# Side-chain changes in a minibinder against a bacterial antibiotic biosynthesis monooxygenase

Target, antibiotic biosynthesis monooxygenase: MTITRRTAATTLVALAALPLATRAQTGKHKKEASPMYGLIGKMRAHPGQRDALIAILLEGTAAMPGCLSYGIAKDKLDADALWITETWVDQDSHKASLSLPAVQAAIAKGRPLIAGFGERFETEPVGGHATMSKKSA

Starting binder: MSLHAQLLKELVDMAREGTGSVSSYYEYLAFLLVGIEEGELEDADQIIEDLESIKENLENRENISEDTQDFIDALEDAIERVRRKAAQ

Here is the predicted structure of the unmutated complex.
Amino acid sequence: MTITRRTAATTLVALAALPLATRAQTGKHKKEASPMYGLIGKMRAHPGQRDALIAILLEGTAAMPGCLSYGIAKDKLDADALWITETWVDQDSHKASLSLPAVQAAIAKGRPLIAGFGERFETEPVGGHATMSKKSA
Amino acid sequence: MSLHAQLLKELVDMAREGTGSVSSYYEYLAFLLVGIEEGELEDADQIIEDLESIKENLENRENISEDTQDFIDALEDAIERVRRKAAQ
């Protein structure tokens, strides 16, 4: 097994160029901020069930504390596939959402329509602009 | 492969490989447990064996975080729920 590794020396050269006065280490903040938490995932419905699955998921996720965005999109090439893009104030908020009654109900109603999970990517959101509904734009 | 089998396999693989965040473990476990409560308990002994394997792989890591320990505790509860459901 060959492991390709980026050398620390290259990183250290870049670090020598960093401003010494970065705010990261002025650190007597009273804030205890966790990084934002993001998920991008693919899910496949059973044939003919994608629209019903999307409706169930949108209903169950409409009011989740700490959720900054929750978007569902249809895959353009696979008629059974959908993508969910989520952002959260922190990872603990995403974890807590799994216990919400509305989310539990959506899992129970949606689960029979799910053929499988596909790709799953965890991210650290840093900002951006979002418009998730034509009605709310 | 059934959704139940896929979810369990993904959890086992993530734990064995040392991948996935604690939140991804919680999400897959949440879907698994809903299915178990709805009667997806085919081969309960295998389900328990796989959950124990996940737990063992997490427990054997160095420097187990508080979040990882919390998930290990949730996994113990899940194993007990499967045992009780299977005995009904």

All structures and binding outcomes here are computed predictions, not measurements.

## Step 1: G20K/S24N

In a binder loop, Gly20 grazes target Glu122, while Ser24 lightly contacts target Tyr37, Arg120 and Glu122. The pair is predicted to improve binding and becomes the template, the design on which further changes are made.

The binder shifts. Asn24 rests against target Glu122 and hydrogen-bonds through its backbone to target Arg120, while binder Ser23 takes over from Ser21 in bonding to Glu122. Lys20 has no stable partner, so Asn24 seems the likelier contributor, though neither change is tested alone.

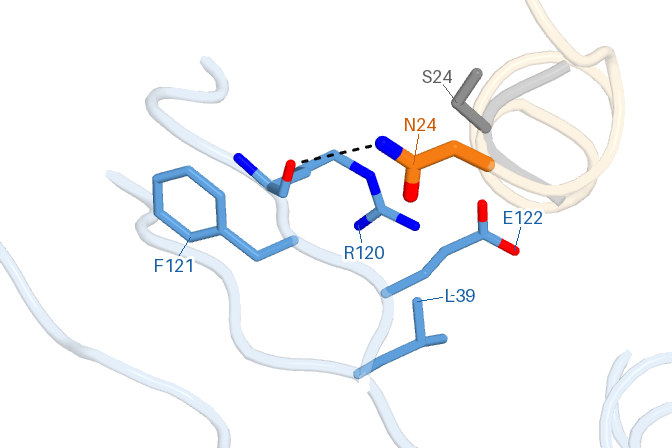
S24N, with the old binder overlaid on the new pose: old side chain gray, new one orange, and target Leu39, Arg120, Phe121 and Glu122 blue. Here and below, any dashes link polar atoms that lie close in one sampled model; the text goes by what most predictions agree on, which may be fewer bonds.

## Step 2: E27L/E40Y

Binder Glu27, in helix 2, touches target His94 and Leu98 and forms a salt bridge with Arg120, close to the like-charged Glu86. Binder loop residue Glu40 pairs with target Arg111. The changes are predicted to be tolerated, without gain, and the template stays.

In a shifted pose, Leu27 lies against target Phe117 and Arg120, and Tyr40 against Arg111. New packing and less charge repulsion may offset the lost salt bridges.

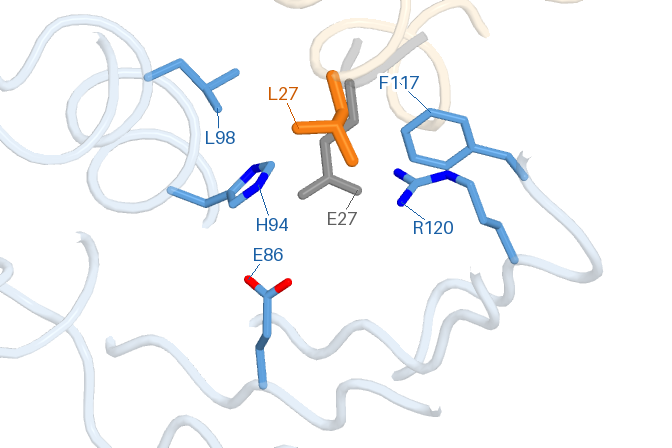
E27L with target Glu86, His94, Leu98, Phe117 and Arg120.

## Step 3: H4N

His4, in binder helix 1, only brushes target Arg111. The variant is predicted to bind more tightly, so H4N joins the template.

Asn4 hydrogen-bonds to Arg111, plausibly because its amide oxygen is a good acceptor for the guanidinium group. As the pose adjusts, binder Val34 also reaches Arg111, and binder Gln6 moves its hydrogen bond from the backbone of target Phe117 to that of Ala115.

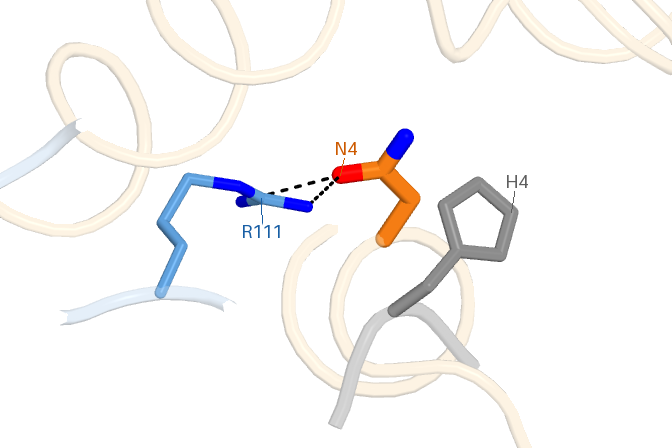
H4N beside target Arg111.

## Step 4: Q6M

Gln6, in binder helix 1, bonds to the backbone of Ala115 in a target strand. Predicted binding is essentially unchanged, and the template keeps glutamine.

Met6 leans on Ala115 instead, while binder Phe31 and Val34 lose their packing against target Arg111. Nonpolar contact can apparently stand in for this hydrogen bond.

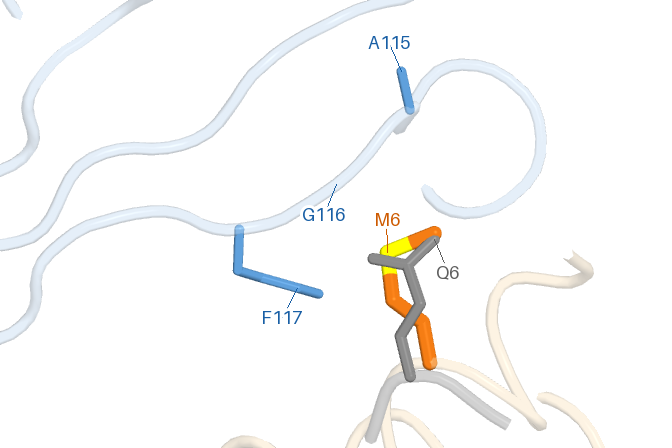
Q6M with target Ala115, Gly116 and Phe117.

## Step 5: Y26D

Tyr26, in binder helix 2, lies against target Lys95. The change is predicted to be severely damaging and is dropped.

Asp26 touches target Leu98, and the binder moves. Hydrogen bonds appear elsewhere, but binder Leu3 leaves target Arg111, Ile114 and Phe117. A short carboxylate probably cannot replace a broad ring against the lysine's hydrocarbon stem, despite its complementary charge.

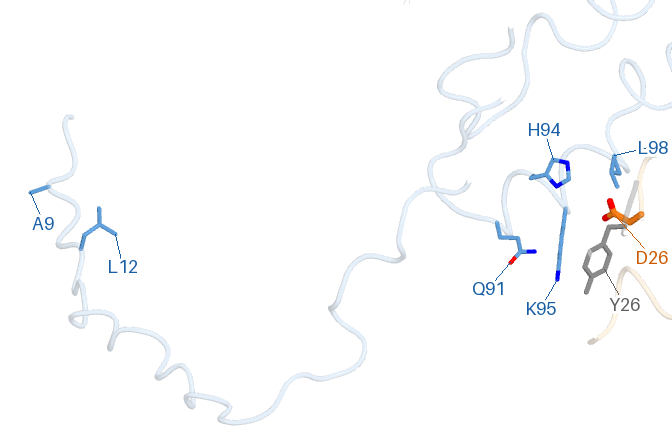
Y26D with target Gln91, His94, Lys95 and Leu98.

## Step 6: E17N/F31M

Binder loop residue Glu17 has no lasting target contact. Phe31, in helix 2, nestles among target Ile107, Arg111, Ile114 and Phe117. This variant is expected to be a weaker binder and is set aside.

Asn17 also lacks a partner. Met31 retains the backbone hydrogen bond to Arg111 but packs against only Ile107 and Phe117, and binder Asn24, Glu27 and Asp67 each lose an interaction. Removing the ring is a plausible cause, though this step cannot separate the changes.

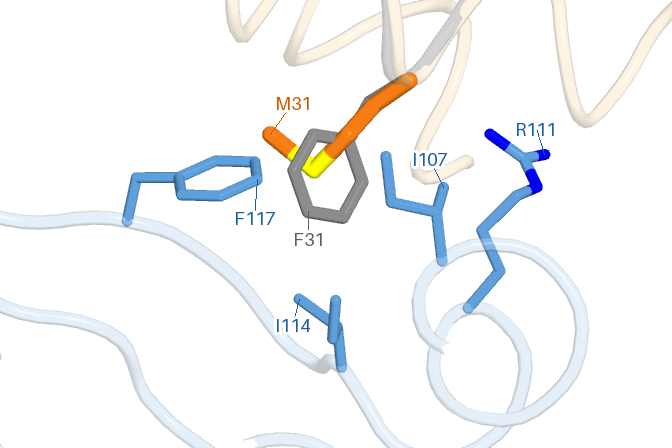
F31M with target Ile107, Arg111, Ile114 and Phe117.

## Step 7: F71R

Phe71, in binder helix 4, makes no consistent contact with the target. Arginine here is predicted to impair binding, so the template stands.

Arg71 finds no partner either, yet the pose shifts: binder Ser23 and Asn24 lose hydrogen bonds to target Glu122 and Arg120, respectively. Phe71 may support the binder's own fold, which a charged residue could disturb.

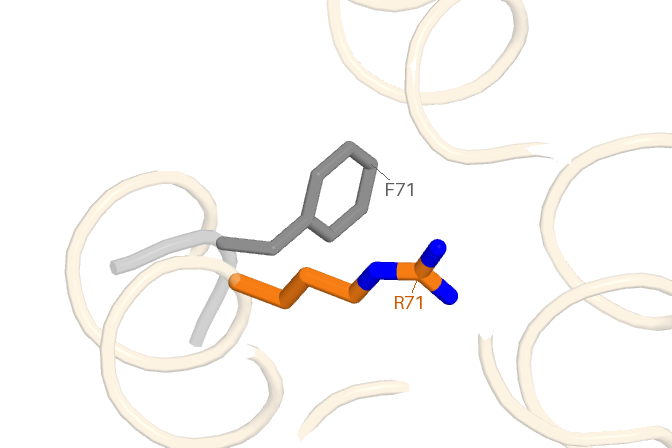
F71R, with no target residue near enough to draw.

## Step 8: V34I

Val34, in binder helix 2, sits against Ile107, Ala108 and Arg111 of a target helix. The variant is predicted to bind more weakly, and valine stays.

Ile34 retains only Ile107 and Ala108. Binder Glu27 also loses packing with target Arg120, and binder Ala30 with target Leu98. The extra carbon may wedge closely fitted helices apart.

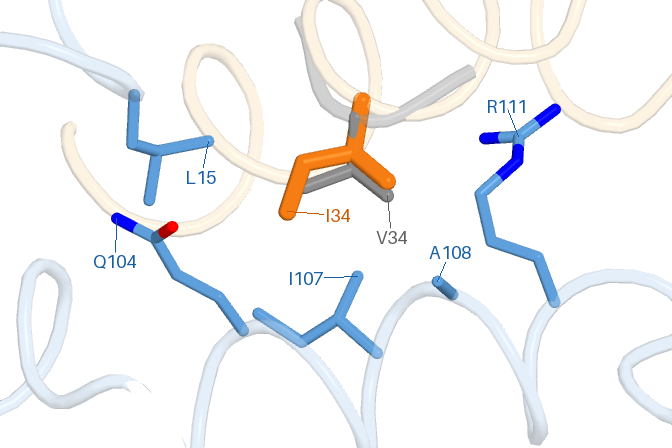
V34I with target Leu15, Gln104, Ile107, Ala108 and Arg111.

## Step 9: E37I/A74W

Binder Glu37, in helix 2, contacts target Leu15, and Ala74, in helix 4, skims target Leu20. Together the changes are predicted to impair binding greatly, and both are discarded.

No reliable pose emerges, so contacts cannot explain the loss or assign it to either change.

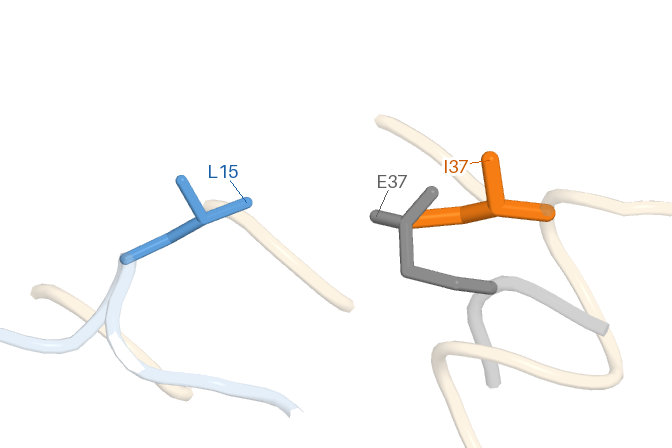
E37I near target Leu15.

## Step 10: D67Y

Asp67, in binder helix 4, forms a salt bridge with target Lys95. The tyrosine variant is expected to be a far weaker binder and is not kept.

Its placement on the target is uncertain. Tyrosine removes a negative charge and adds considerable bulk, which may fit poorly at this polar site.

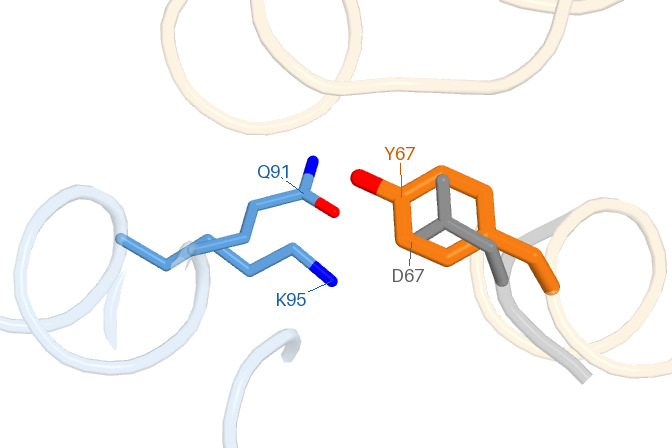
D67Y overlaid on the template's pose, with target Gln91 and Lys95.

## Step 11: E66R/D67N

In binder helix 4, Glu66 just reaches target Lys31, and Asp67 pairs with target Lys95. The combination is predicted to be damaging, leaving the template as it is.

Arg66 forms a salt bridge with target Asp92 but sits near the positive Lys95. Asn67 hydrogen-bonds to target Gln91 and Lys95. Making this acidic patch positive beside a lysine may cost more than the new bonds return.

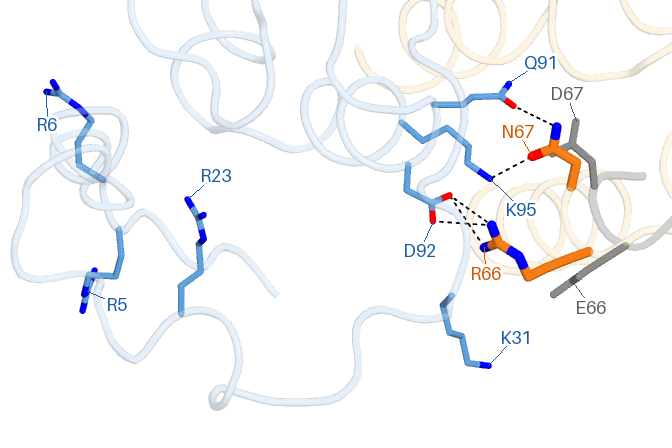
E66R/D67N with target residues including Lys31, Gln91, Asp92 and Lys95.

## Step 12: E66K/R81E

Both positions lie in binder helix 4 and make only marginal contact, Glu66 with target Lys31 and Arg81 with target Leu15 and Ala16. The variant is predicted to bind far more weakly and is dropped.

The complex is too uncertain for contacts to be read. Repulsion between Lys66 and basic target residues is possible, but Glu81 could also be responsible.

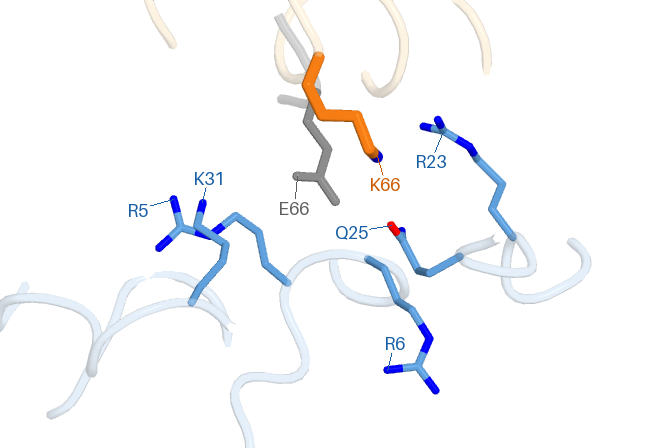
E66K overlaid on the template's pose, with target Arg5, Arg6, Arg23, Gln25 and Lys31.

## Step 13: F31M

Binder Phe31, surrounded by target Ile107, Arg111, Ile114 and Phe117, now changes alone. Methionine is predicted to impair binding and is not adopted.

As in step 6, packing with Arg111 and Ile114 disappears, and binder Asn24 and Glu27 each lose a contact with target Arg120. F31M is thus enough to cause a loss, probably because a flexible chain fills this hydrophobic patch less fully than a ring.

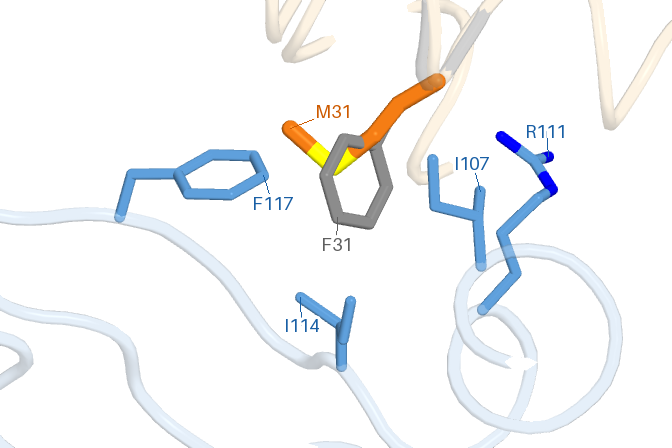
F31M among target Ile107, Arg111, Ile114 and Phe117.

## Step 14: D73M

Asp73, in binder helix 4, has no regular target partner. The change is predicted to be tolerated but brings no advantage, so aspartate remains.

Met73 does not engage the target either, which likely explains the indifference.

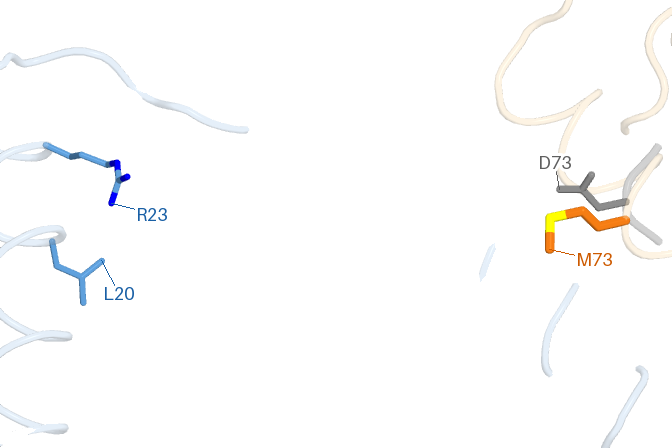
D73M with target Leu20 and Arg23.

## Step 15: D77F

Asp77, further along binder helix 4, grazes target Leu18. The variant is expected to bind about as well as the template, which is retained.

Phe77 rests on Pro19 in a target loop, a contact perhaps too peripheral to matter.

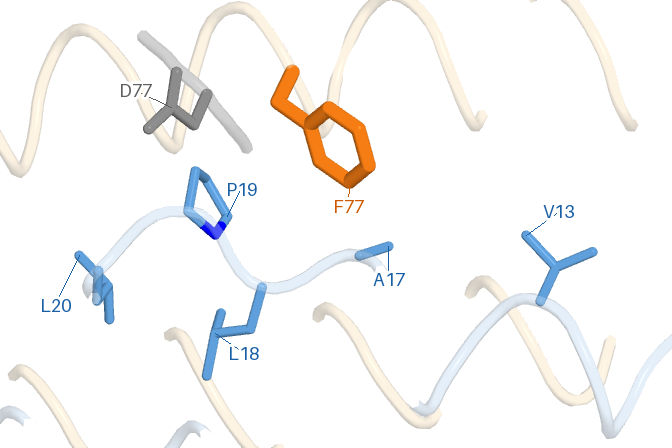
D77F with target Val13, Ala17, Leu18, Pro19 and Leu20.

## Step 16: F31Y/D77N

Binder Phe31 contacts target Ile107, Arg111, Ile114 and Phe117, while binder Asp77 brushes target Leu18. The pair is predicted to be neutral and is not carried forward.

Tyr31 preserves all of phenylalanine's contacts, supporting the idea that the ring matters. Asn77 has no stable partner. The salt bridge from binder Asp67 to target Lys95 also disappears, so losing it is unlikely to explain step 10 by itself.

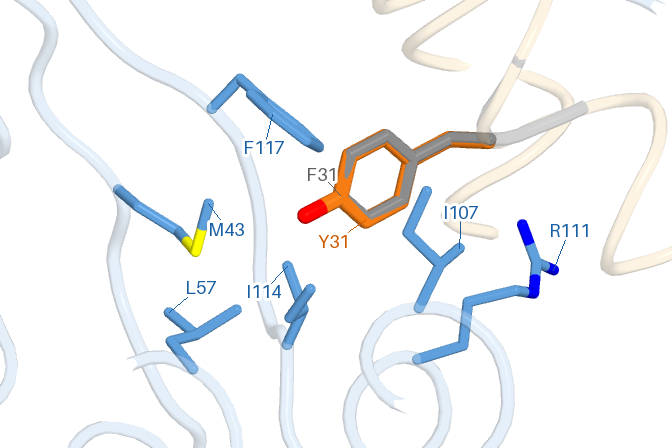
F31Y with target Met43, Leu57, Ile107, Arg111, Ile114 and Phe117.

## Step 17: G35E

Gly35, in binder helix 2, makes faint contact with target Arg111. Glutamate is predicted to be highly damaging, and the template keeps glycine.

Glu35 presses against Arg111 and forms a salt bridge, while binder Glu40 loses its own bridge to that residue and binder Glu38 leaves target Ala108. The new side chain probably crowds a tight spot while merely replacing an existing ion pair.

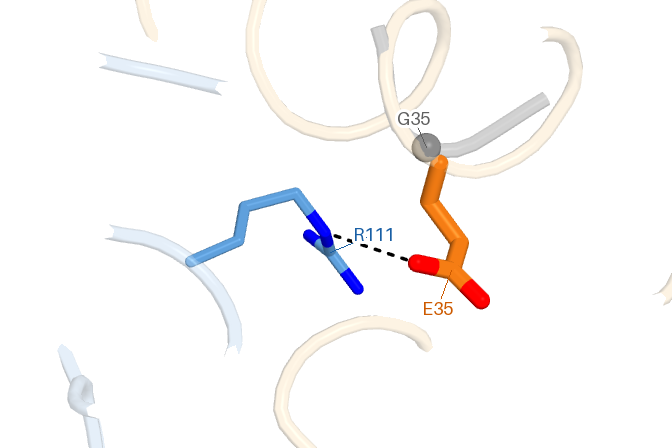
G35E beside target Arg111.

## What the target wants

The best design carries G20K/S24N/H4N and is predicted to bind far more tightly than the starting binder.

Final binder: MSLNAQLLKELVDMAREGTKSVSNYYEYLAFLLVGIEEGELEDADQIIEDLESIKENLENRENISEDTQDFIDALEDAIERVRRKAAQ

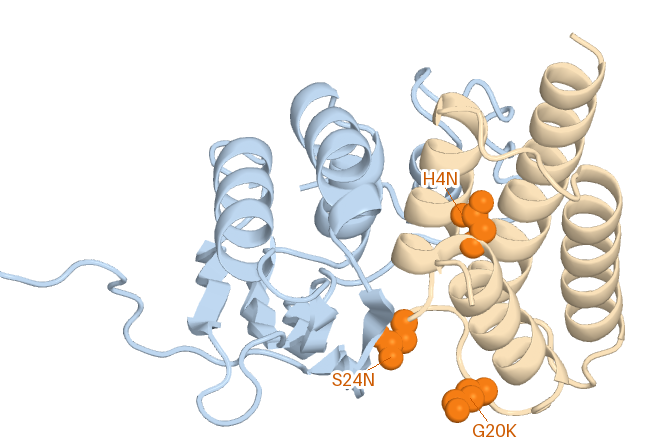
The final complex, with the target pale blue, the binder pale orange and side chains that differ from the start as orange spheres.

The predictions favor an interface built on binder helix 2. It needs an aromatic ring at position 31 for the target patch of Ile107, Arg111, Ile114 and Phe117, tyrosine at 26 against target Lys95, and compact valine and glycine at 34 and 35. Binder Leu3, Leu7 and Tyr28 also cover target Phe117, though they remain untested.

Around this core, the predictions favor polar partners: binder Asn4 for target Arg111, Asn24 (introduced with Lys20) for target Arg120 and Glu122, and Asp67 near target Lys95.

They disfavor aspartate at 26, methionine at 31, added bulk at 34, 35 or 67, and arginine in place of Phe71, as well as E37I/A74W and both pairs that make position 66 positive. Hydrophobic replacements at binder positions 6, 73 and 77, or at 27 and 40 together, bring no predicted gain.